Six lasting substitutions in a minibinder for a copper chaperone

The target is the copper chaperone PCu(A)C from a Gammaproteobacteria bacterium, and the binder is a minibinder of 78 residues.

Target sequence: MKLLKYTVITLVFISDISLANLSLENSWVRAAPMNSTKMSAYGLLKNNTMSSFNLIRIEASGFKNTQIHQSQINKEIMSMKELKNFTIEANSEIELTPGGKHIMLQSPMKIFKIDDSVELLLFFESSYEEKVIRVNAPIKREAP

Starting binder sequence: DDDDDDDDDEAIELSASLRFPGGQFVAKVKLFPNGDIEITLSFQADDDDDEEARPELRKRKRRYQRAFARALSELEAQ

The two are predicted to dock like this:
Amino acid sequence: MKLLKYTVITLVFISDISLANLSLENSWVRAAPMNSTKMSAYGLLKNNTMSSFNLIRIEASGFKNTQIHQSQINKEIMSMKELKNFTIEANSEIELTPGGKHIMLQSPMKIFKIDDSVELLLFFESSYEEKVIRVNAPIKREAP
Amino acid sequence: DDDDDDDDDEAIELSASLRFPGGQFVAKVKLFPNGDIEITLSFQADDDDDEEARPELRKRKRRYQRAFARALSELEAQ
Repeated sequence: MKLLKYTVITLVFISDISLANLSLENSWVRAAPMNSTKMSAYGLLKNNTMSSFNLIRIEASGFKNTQIHQSQINKEIMSMKELKNFTIEANSEIELTPGGKHIMLQSPMKIFKIDDSVELLLFFESSYEEKVIRVNAPIKREAP
Repeated sequence: DDDDDDDDDEAIELSASLRFPGGQFVAKVKLFPNGDIEITLSFQADDDDDEEARPELRKRKRRYQRAFARALSELEAQ
């Protein structure tokens, strides 16, 4: 008896060849003195989709509040501005850096040391859907 | 977009739907080899013109979105 009809093999049902749609690459949190009331997170925010997304909220393990801030270097005055509606355009990337845009982590609820990590949840919204990414950002003195 | 070295970055994808009066949420979860997680929540209304249900659905979406993100962070121990 020939079994040639049974050579149909199991197919992978749904496995997309996937880059991350949204990512925060090389994420890290700058080490701070133990009595600091805030810390900052950095990394490369990438949008590999064909849609623009608004970053509408961030949650960070061990912190009460988070915001997106932008440090600006004016000719005379350094200023810092909260960005309430932070958009990352389709097929683009935004650097989060100590001298630029960054994630402000406020009111630490524990002492964070080198070798610790901060779990970051970034909440994005588009016209069609919402995405949440989870990354672990290690505490470091300098960018990794 | 014919990058053929994507196999090293391939995510495991899980999908679930949650049905309720007025529509459904479809959740997709991608688990990346480096430990990162991406959750996508899509809402599909049964009636696109049912705007009176949207405020309550928006509150449900926020709650589920937070619950899913937290639950997946706890699964890291596996």

Structures and outcomes here are computed, not measured: each effect on binding is judged from how a structure prediction model rates the modelled interface, so real binding remains unknown.

In the starting model, the binder's third strand lies along a target strand, pairing backbone to backbone with Glu130, Val132 and Arg134 through its Leu41, Ile39 and Ile37. Binder Glu38, on the same strand, reaches target Asn21, Leu22, Lys131 and Ile133. The second strand places Lys30 and Phe32 near target Ser18, Leu19 and Ala20. The binder's helix crosses a charged surface that includes target Arg57, Glu59, Glu119, Glu125 and Arg134.

The first step combines Glu38 to Tyr, Lys61 to Tyr and Arg70 to Phe. Glu38 hydrogen-bonds to the backbone of target Asn21 and Leu22 and forms a salt bridge with Lys131. On the helix, Lys61 pairs with target Glu130, and Arg70 with Glu59. The variant comes out behind in the prediction, so the working design stays as it was. The model finds no reliable pose for the new side chains. A likely reason is that three charged partners are lost at once.

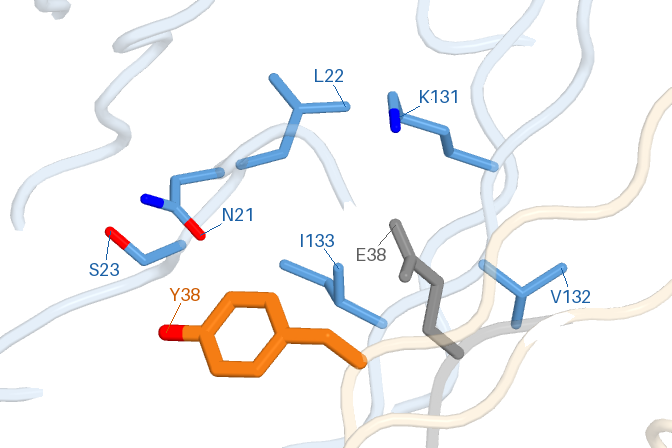
Glu38 to Tyr near target Asn21, Lys131 and Ile133, with the old side chain in gray, the new one in orange and the target in blue. Each close-up shows one of several predicted models, with close polar atoms joined by dashes; the discussion ignores those that don't recur across predictions.

The second step makes Lys30 to His, Ile39 to Thr and Arg66 to Leu. Lys30 hydrogen-bonds to target Ser18, Ile39 pairs through its backbone with Val132, and Arg66 forms a salt bridge with Glu59 while sitting close to Arg57. The trio is expected to be a weaker binder and is set aside. Its placement is too uncertain to read new contacts; losing the positive charge of Arg66 near Glu59 may contribute.

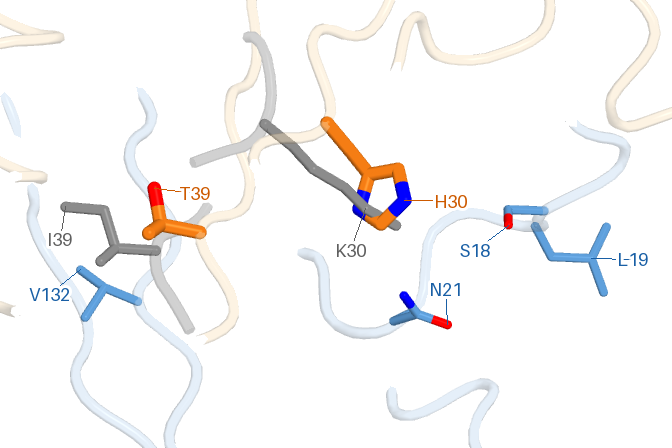
Lys30 to His and Ile39 to Thr, shown with target Ser18, Leu19, Asn21 and Val132.

Next come Asp36 to Asn, Ala45 to Pro and Ser73 to Arg. Asp36 rests against target Val135, Ala45 has no steady contact, and Ser73, on the helix, hydrogen-bonds to Glu119. Together they are computed to be favorable, and all three enter the working design. Asn36 keeps the Val135 contact, Pro45 now meets Tyr128, and Arg73 forms a salt bridge with Glu59, though it also sits near Arg57. The added opposite charge at Glu59 probably helps, but the step does not separate the three.

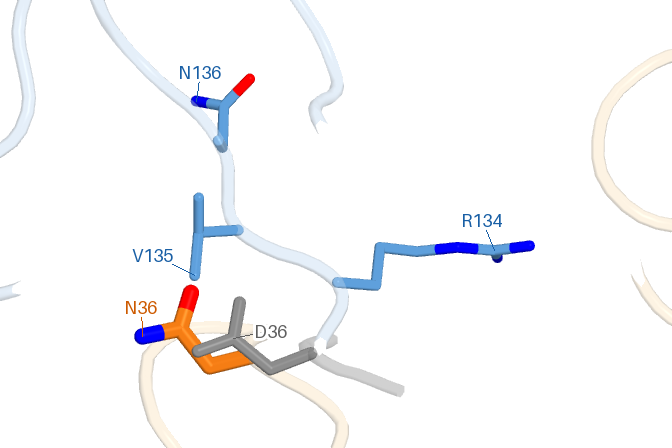
Asp36 to Asn beside target Arg134, Val135 and Asn136.

The fourth step brings Leu18 to Asn, Pro21 to Glu and Glu38 to Ala. Leu18, on the first strand, touches target Thr7; Pro21 has no steady contact; Glu38 holds the backbone of Asn21 and Leu22 and lies against Ile133. This variant falls far behind in the prediction, and the working design is unchanged. No dependable pose emerges. Ala38 is too small and nonpolar to replace the hydrogen bonds of Glu38, which is one plausible part of the loss.

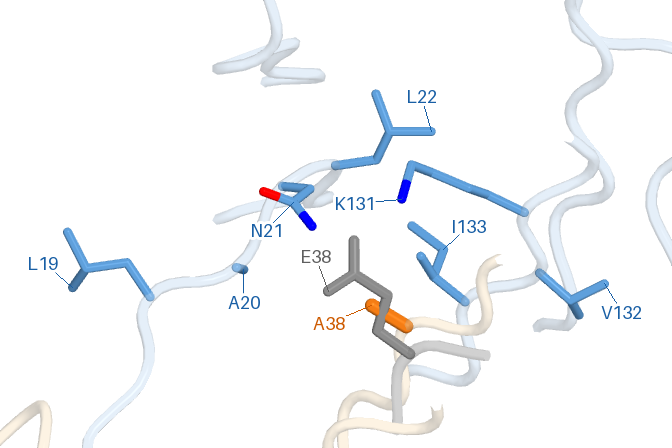
Glu38 to Ala, with the variant laid onto the earlier design's pose near target Asn21, Leu22 and Ile133.

Lys30 to Ala, Phe32 to Tyr and Gln65 to Tyr follow. Lys30 hydrogen-bonds to Ser18 and to the backbone of Leu19, Phe32 lies against Leu19 and Ala20, and Gln65, on the helix, hydrogen-bonds to Glu130. The combination is expected to reduce affinity greatly and is not kept. Again the model gives no trustworthy pose. Ala30 cannot make the polar contacts of Lys30, a likely contributor.

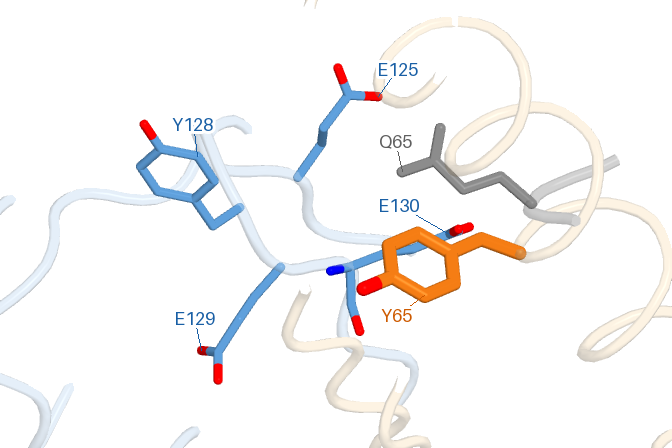
Gln65 to Tyr, with the variant laid onto the earlier design's pose near target Glu125, Tyr128 and Glu130.

The sixth step pairs Asp9 to Gln with Glu76 to Met. Asp9, in a loop, grazes target Ile17 and Ser18; Glu76, near the helix end, rests on Leu121 and forms a salt bridge with Arg134. The prediction is essentially level, so the working design keeps its old residues. Gln9 makes only slight contact with Ser18 and Leu19, while Met76 still touches Leu121 and Arg134. Met's nonpolar contact may offset the lost salt bridge.

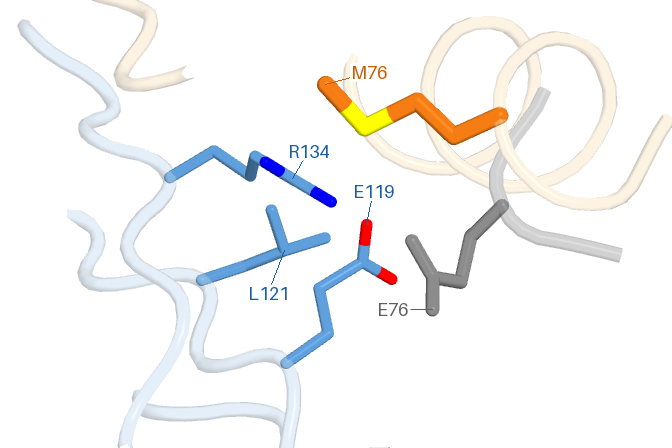
Glu76 to Met near target Glu119, Leu121 and Arg134, with the old binder laid onto the new pose.

Now Ala27 becomes Ile, Ile37 becomes Val and Gln65 becomes Ile. Ala27 has no steady target contact, Ile37 pairs through its backbone with Arg134 and lies against it, and Gln65 touches Glu130. The variant is expected to be a stronger binder, and its three substitutions are carried forward. Val37 keeps both contacts, Ile27 still makes none, and Ile65 spreads over Glu130, Lys131 and Val132. A nonpolar side chain beside Val132 is a sensible reason for the gain, although some backbone pairing elsewhere is lost.

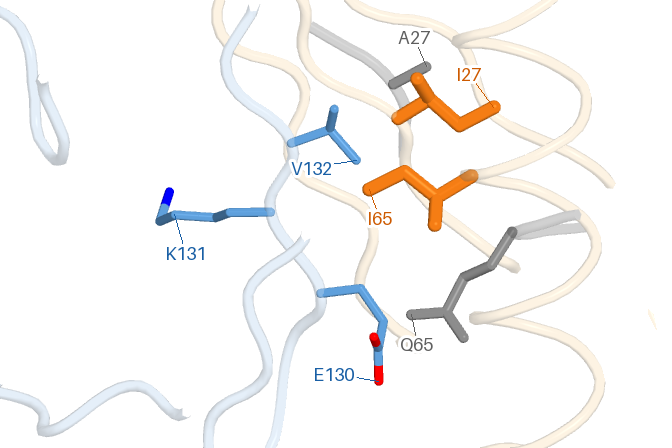
Ala27 to Ile and Gln65 to Ile, with target Glu130, Lys131 and Val132 and the old binder laid onto the new pose.

Leu14 to Trp and Phe32 to His are tried next. Leu14, on the first strand, rests on target Phe13, and Phe32 on Leu19 and Ala20. The pair is computed to be strongly unfavorable and is dropped. Trp14 has no steady contact, and His32 only brushes Asn21. Both nonpolar contacts disappear, which fits the result.

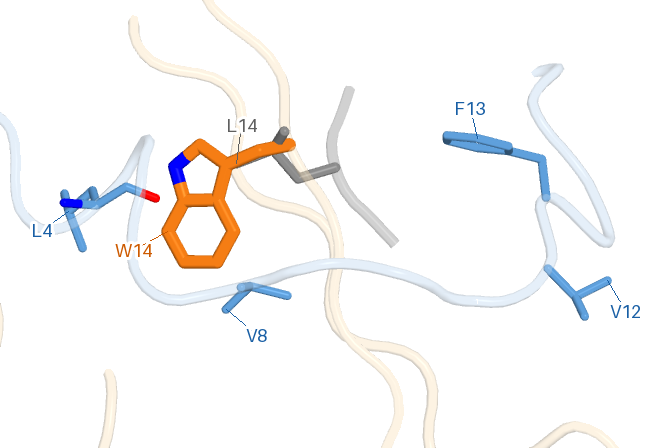
Leu14 to Trp near target Leu4, Val8, Val12 and Phe13.

The ninth step joins Ser42 to Arg with Arg73 to Ser, the residue found there at the start. Ser42 barely meets target Tyr128 and Glu129, whereas Arg73 forms salt bridges with Glu59 and Glu119. The new version comes out ahead in the prediction and becomes the working design. Arg42 lies against Glu129, Ser73 hydrogen-bonds to Glu119, and Glu38 gains a hydrogen bond to Asn21. Arg42's positive charge suits Glu129, perhaps outweighing what Arg73 gave up.

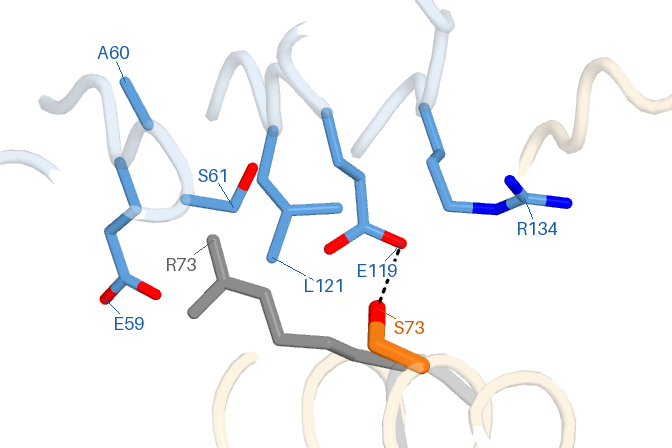
Arg73 to Ser near target Glu59, Glu119, Leu121 and Arg134.

Asp49 to Asn, Arg54 to Leu and Arg58 to Gln come next. The first two positions, both in loops, have no steady target contact; Arg58, on the helix, rests against Glu125. The result is far behind in the prediction, and the working design stands. Residues 49 and 54 remain without contact, and Gln58 only grazes Glu125 and Glu130. Loss of positive charge near Glu125 is the clearest candidate.

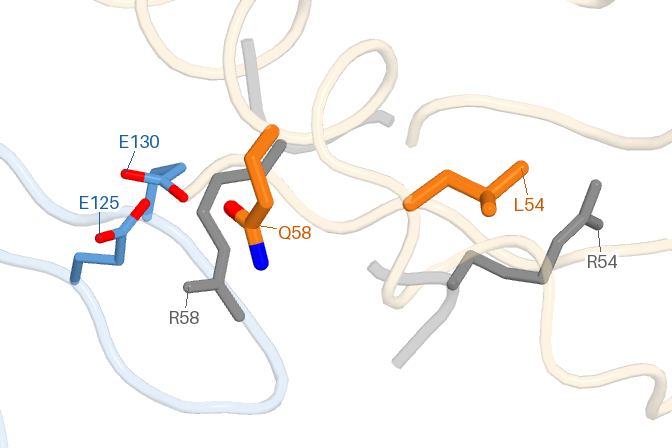
Arg54 to Leu and Arg58 to Gln, with target Glu125 and Glu130.

Three histidines are then introduced: Ala16 to His, Thr40 to His and Arg62 to His. Ala16 slightly touches target Thr10, Thr40 hydrogen-bonds to Lys131 and lies against Glu129, and Arg62 forms a salt bridge with Glu125. Affinity is expected to drop sharply, and none is retained. The pose is not reliable enough to assign contacts. His is usually less positively charged than Arg, so the Glu125 pairing may suffer.

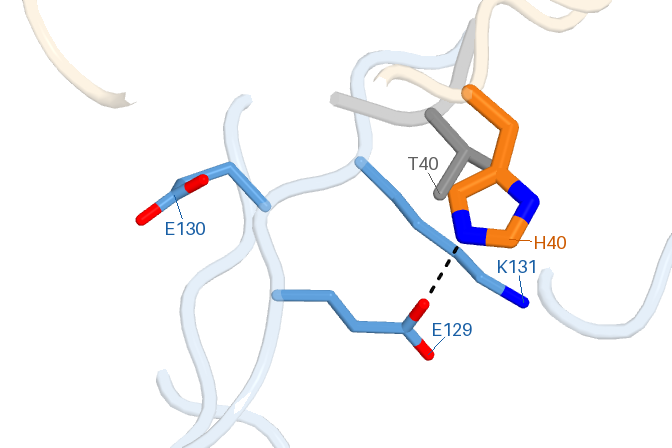
Thr40 to His near target Glu129, Glu130 and Lys131.

Pro55 to Arg, Arg58 to Gln and Glu76 to Met form the next step. Pro55 has no steady contact, Arg58 touches Glu125, and Glu76 forms a salt bridge with Arg134. This variant is expected to be a weaker binder, so the working design is unchanged. Arg55 and Gln58 have no steady contact, while Met76 rests on Arg134. Arg42 gains a salt bridge with Glu129, but this does not rescue the prediction; the charge lost at residue 58 may matter more.

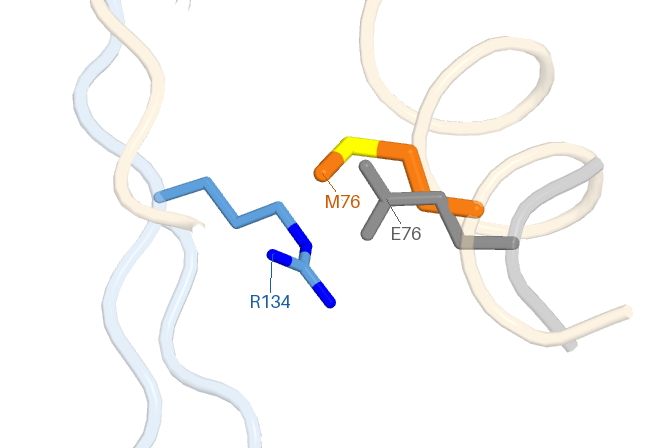
Glu76 to Met beside target Arg134.

The next step places Val26 to Asp on the second strand and Lys61 to Met on the helix. Val26 has no steady contact, and Lys61 now only grazes Tyr128 and Glu130. Together they are computed to be unfavorable and are left out. Asp26 still touches nothing steadily, while Met61 lies against Glu130, and Arg58 gains hydrogen bonds to the backbone of Ser126 and Ser127. These contacts do not explain the loss.

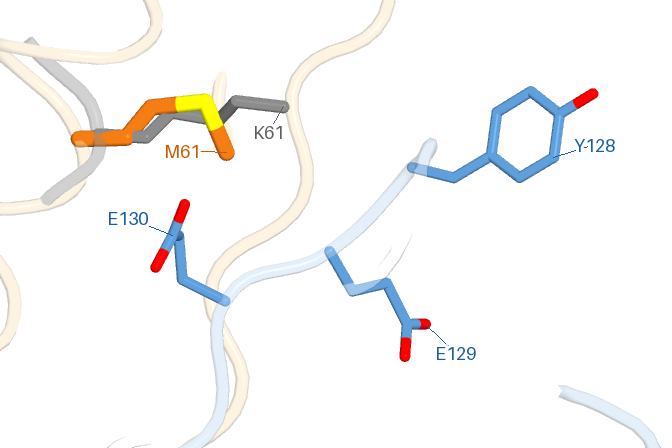
Lys61 to Met near target Tyr128, Glu129 and Glu130.

Lys30 to Arg, Arg42 to Ser and Gln44 to Phe follow. Lys30 hydrogen-bonds to Ser18 and the backbone of Leu19, Arg42 lies against Glu129, and Gln44 has no steady contact. The trio ends far behind in the prediction and goes no further. Arg30 keeps both hydrogen bonds but loses its closer packing on Ser18; Ser42 hydrogen-bonds to Glu129, and Phe44 finds no partner. Removing Arg42's positive charge near Glu129 is a reasonable suspect.

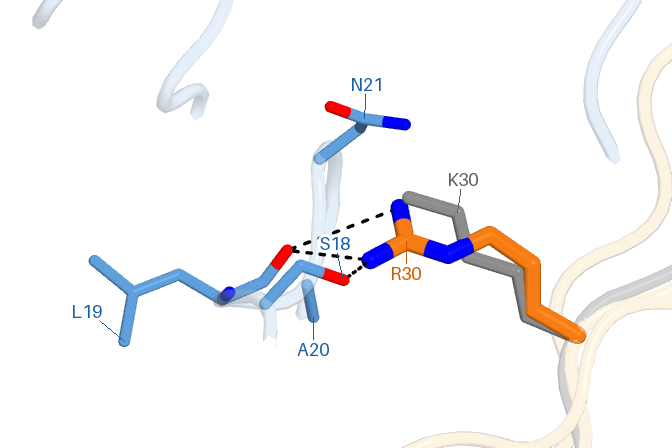
Lys30 to Arg near target Ser18, Leu19, Ala20 and Asn21.

Glu38 to Leu is paired with Ala77 to Asn. Glu38 hydrogen-bonds to Asn21 and to the backbone of Asn21 and Leu22, and bridges to Lys131; Ala77, near the helix end, has no steady contact. The outcome is about equal, so the working design is kept. Leu38 retains only contact with Lys131, Asn77 grazes Glu119, and Phe32 loses its contact with Leu19. The contacts do not show why so much can go at so little predicted cost.

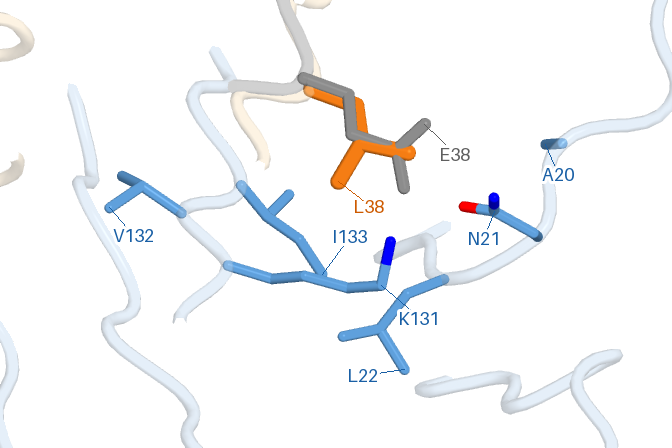
Glu38 to Leu near target Asn21, Leu22, Lys131 and Ile133.

Ile39 to Arg, Leu41 to Met and Glu52 to Ser come together next. Ile39 and Leu41 pair through their backbones with Val132 and Glu130, and Glu52, in a loop, slightly touches Tyr128. The variant is expected to have much lower affinity and is rejected. Both backbone pairings survive, but Ser52 loses its slight contact, and Arg58 and Arg62 lose theirs with Glu125. That lost charge pairing on the helix may be part of the cause.

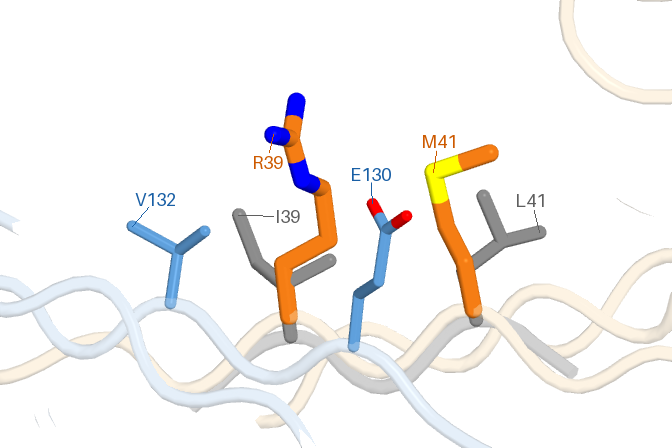
Ile39 to Arg and Leu41 to Met, with target Glu130 and Val132.

Glu13 to Met, Arg19 to Lys and Glu76 to Lys are then combined. Glu13 pairs through its backbone with target Ile14 but sits near like-charged Asp16; Arg19 rests on Tyr6, and Glu76 bridges to Arg134. The set is computed to be highly unfavorable and is discarded. Met13 keeps the pairing and adds contact with Ile14, but Lys19 is left with slight touches and Lys76 has no steady contact. Lys76 puts a positive charge where Arg134 favored a negative one, a likely penalty.

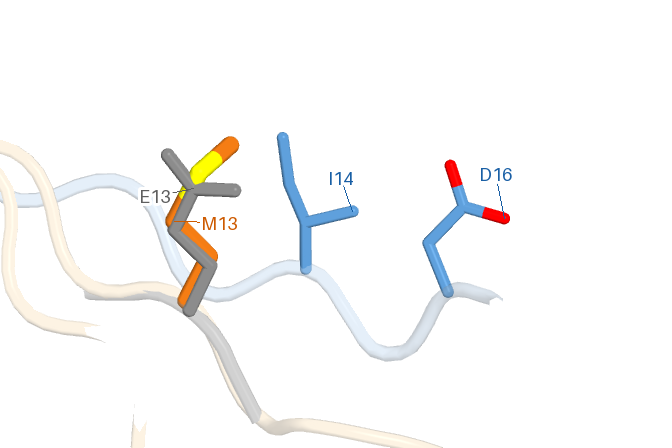
Glu13 to Met near target Ile14 and Asp16.

Phe32 to Trp, Asn36 to Gln and Ile39 to Gln make up the next step. Phe32 lies on Leu19 and Ala20, Asn36 on Val135, and Ile39 pairs through its backbone with Val132. The prediction puts this version far behind, and the working design holds. Gln36 and Gln39 keep those contacts, but Trp32 has no steady one. Losing the aromatic contact at residue 32 is the likeliest visible reason.

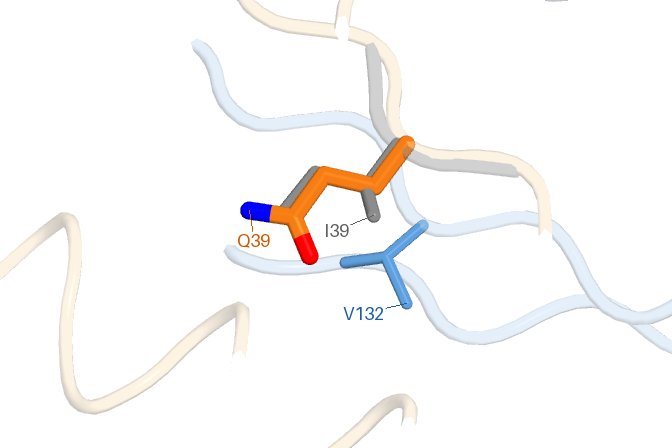
Ile39 to Gln beside target Val132.

The best design is therefore the one reached when Arg42 and Ser73 came in. It differs from the start by Ala27 to Ile, Asp36 to Asn, Ile37 to Val, Ser42 to Arg, Ala45 to Pro and Gln65 to Ile, and it is predicted to be a far stronger binder than the start.

Final binder sequence: DDDDDDDDDEAIELSASLRFPGGQFVIKVKLFPNGNVEITLRFQPDDDDDEEARPELRKRKRRYIRAFARALSELEAQ

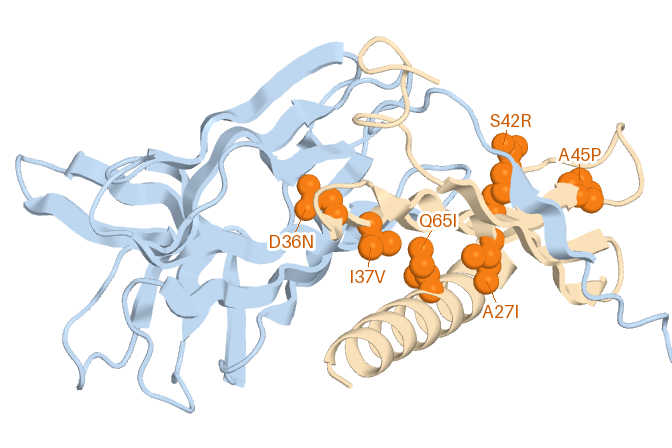
The whole final complex, with the target pale blue, the binder pale orange and the side chains that differ from the start as orange spheres.

For this target, the predictions favor a binder strand that pairs with target residues 130 to 134, with nonpolar Val37 and Ile39 along it. Thr, Arg and Gln at residue 39 all appear in losing combinations, even where the pairing survives. Phe32 is best left alone beside Leu19 and Ala20: Tyr, His and Trp each accompany a large predicted loss. Lys30 also looks worth keeping near Ser18, though its replacements were never tested alone.

On the helix, Ile65 suits the surface around Val132, while Tyr there belongs to a losing set. Positive side chains suit the acidic patches: Arg58 and Arg62 near Glu125, Arg70 near Glu59, and Arg42, on the third strand, near Glu129. At residue 76, Glu suits Arg134, Met gives mixed results, and Lys is best avoided. Residue 73 is less settled, since Arg and Ser each arrive in a favorable step. Glu38 makes many contacts, yet Leu costs little in its pairing, so its importance remains uncertain. Because nearly every substitution was tested in company, these are preferences to test one at a time, not rules.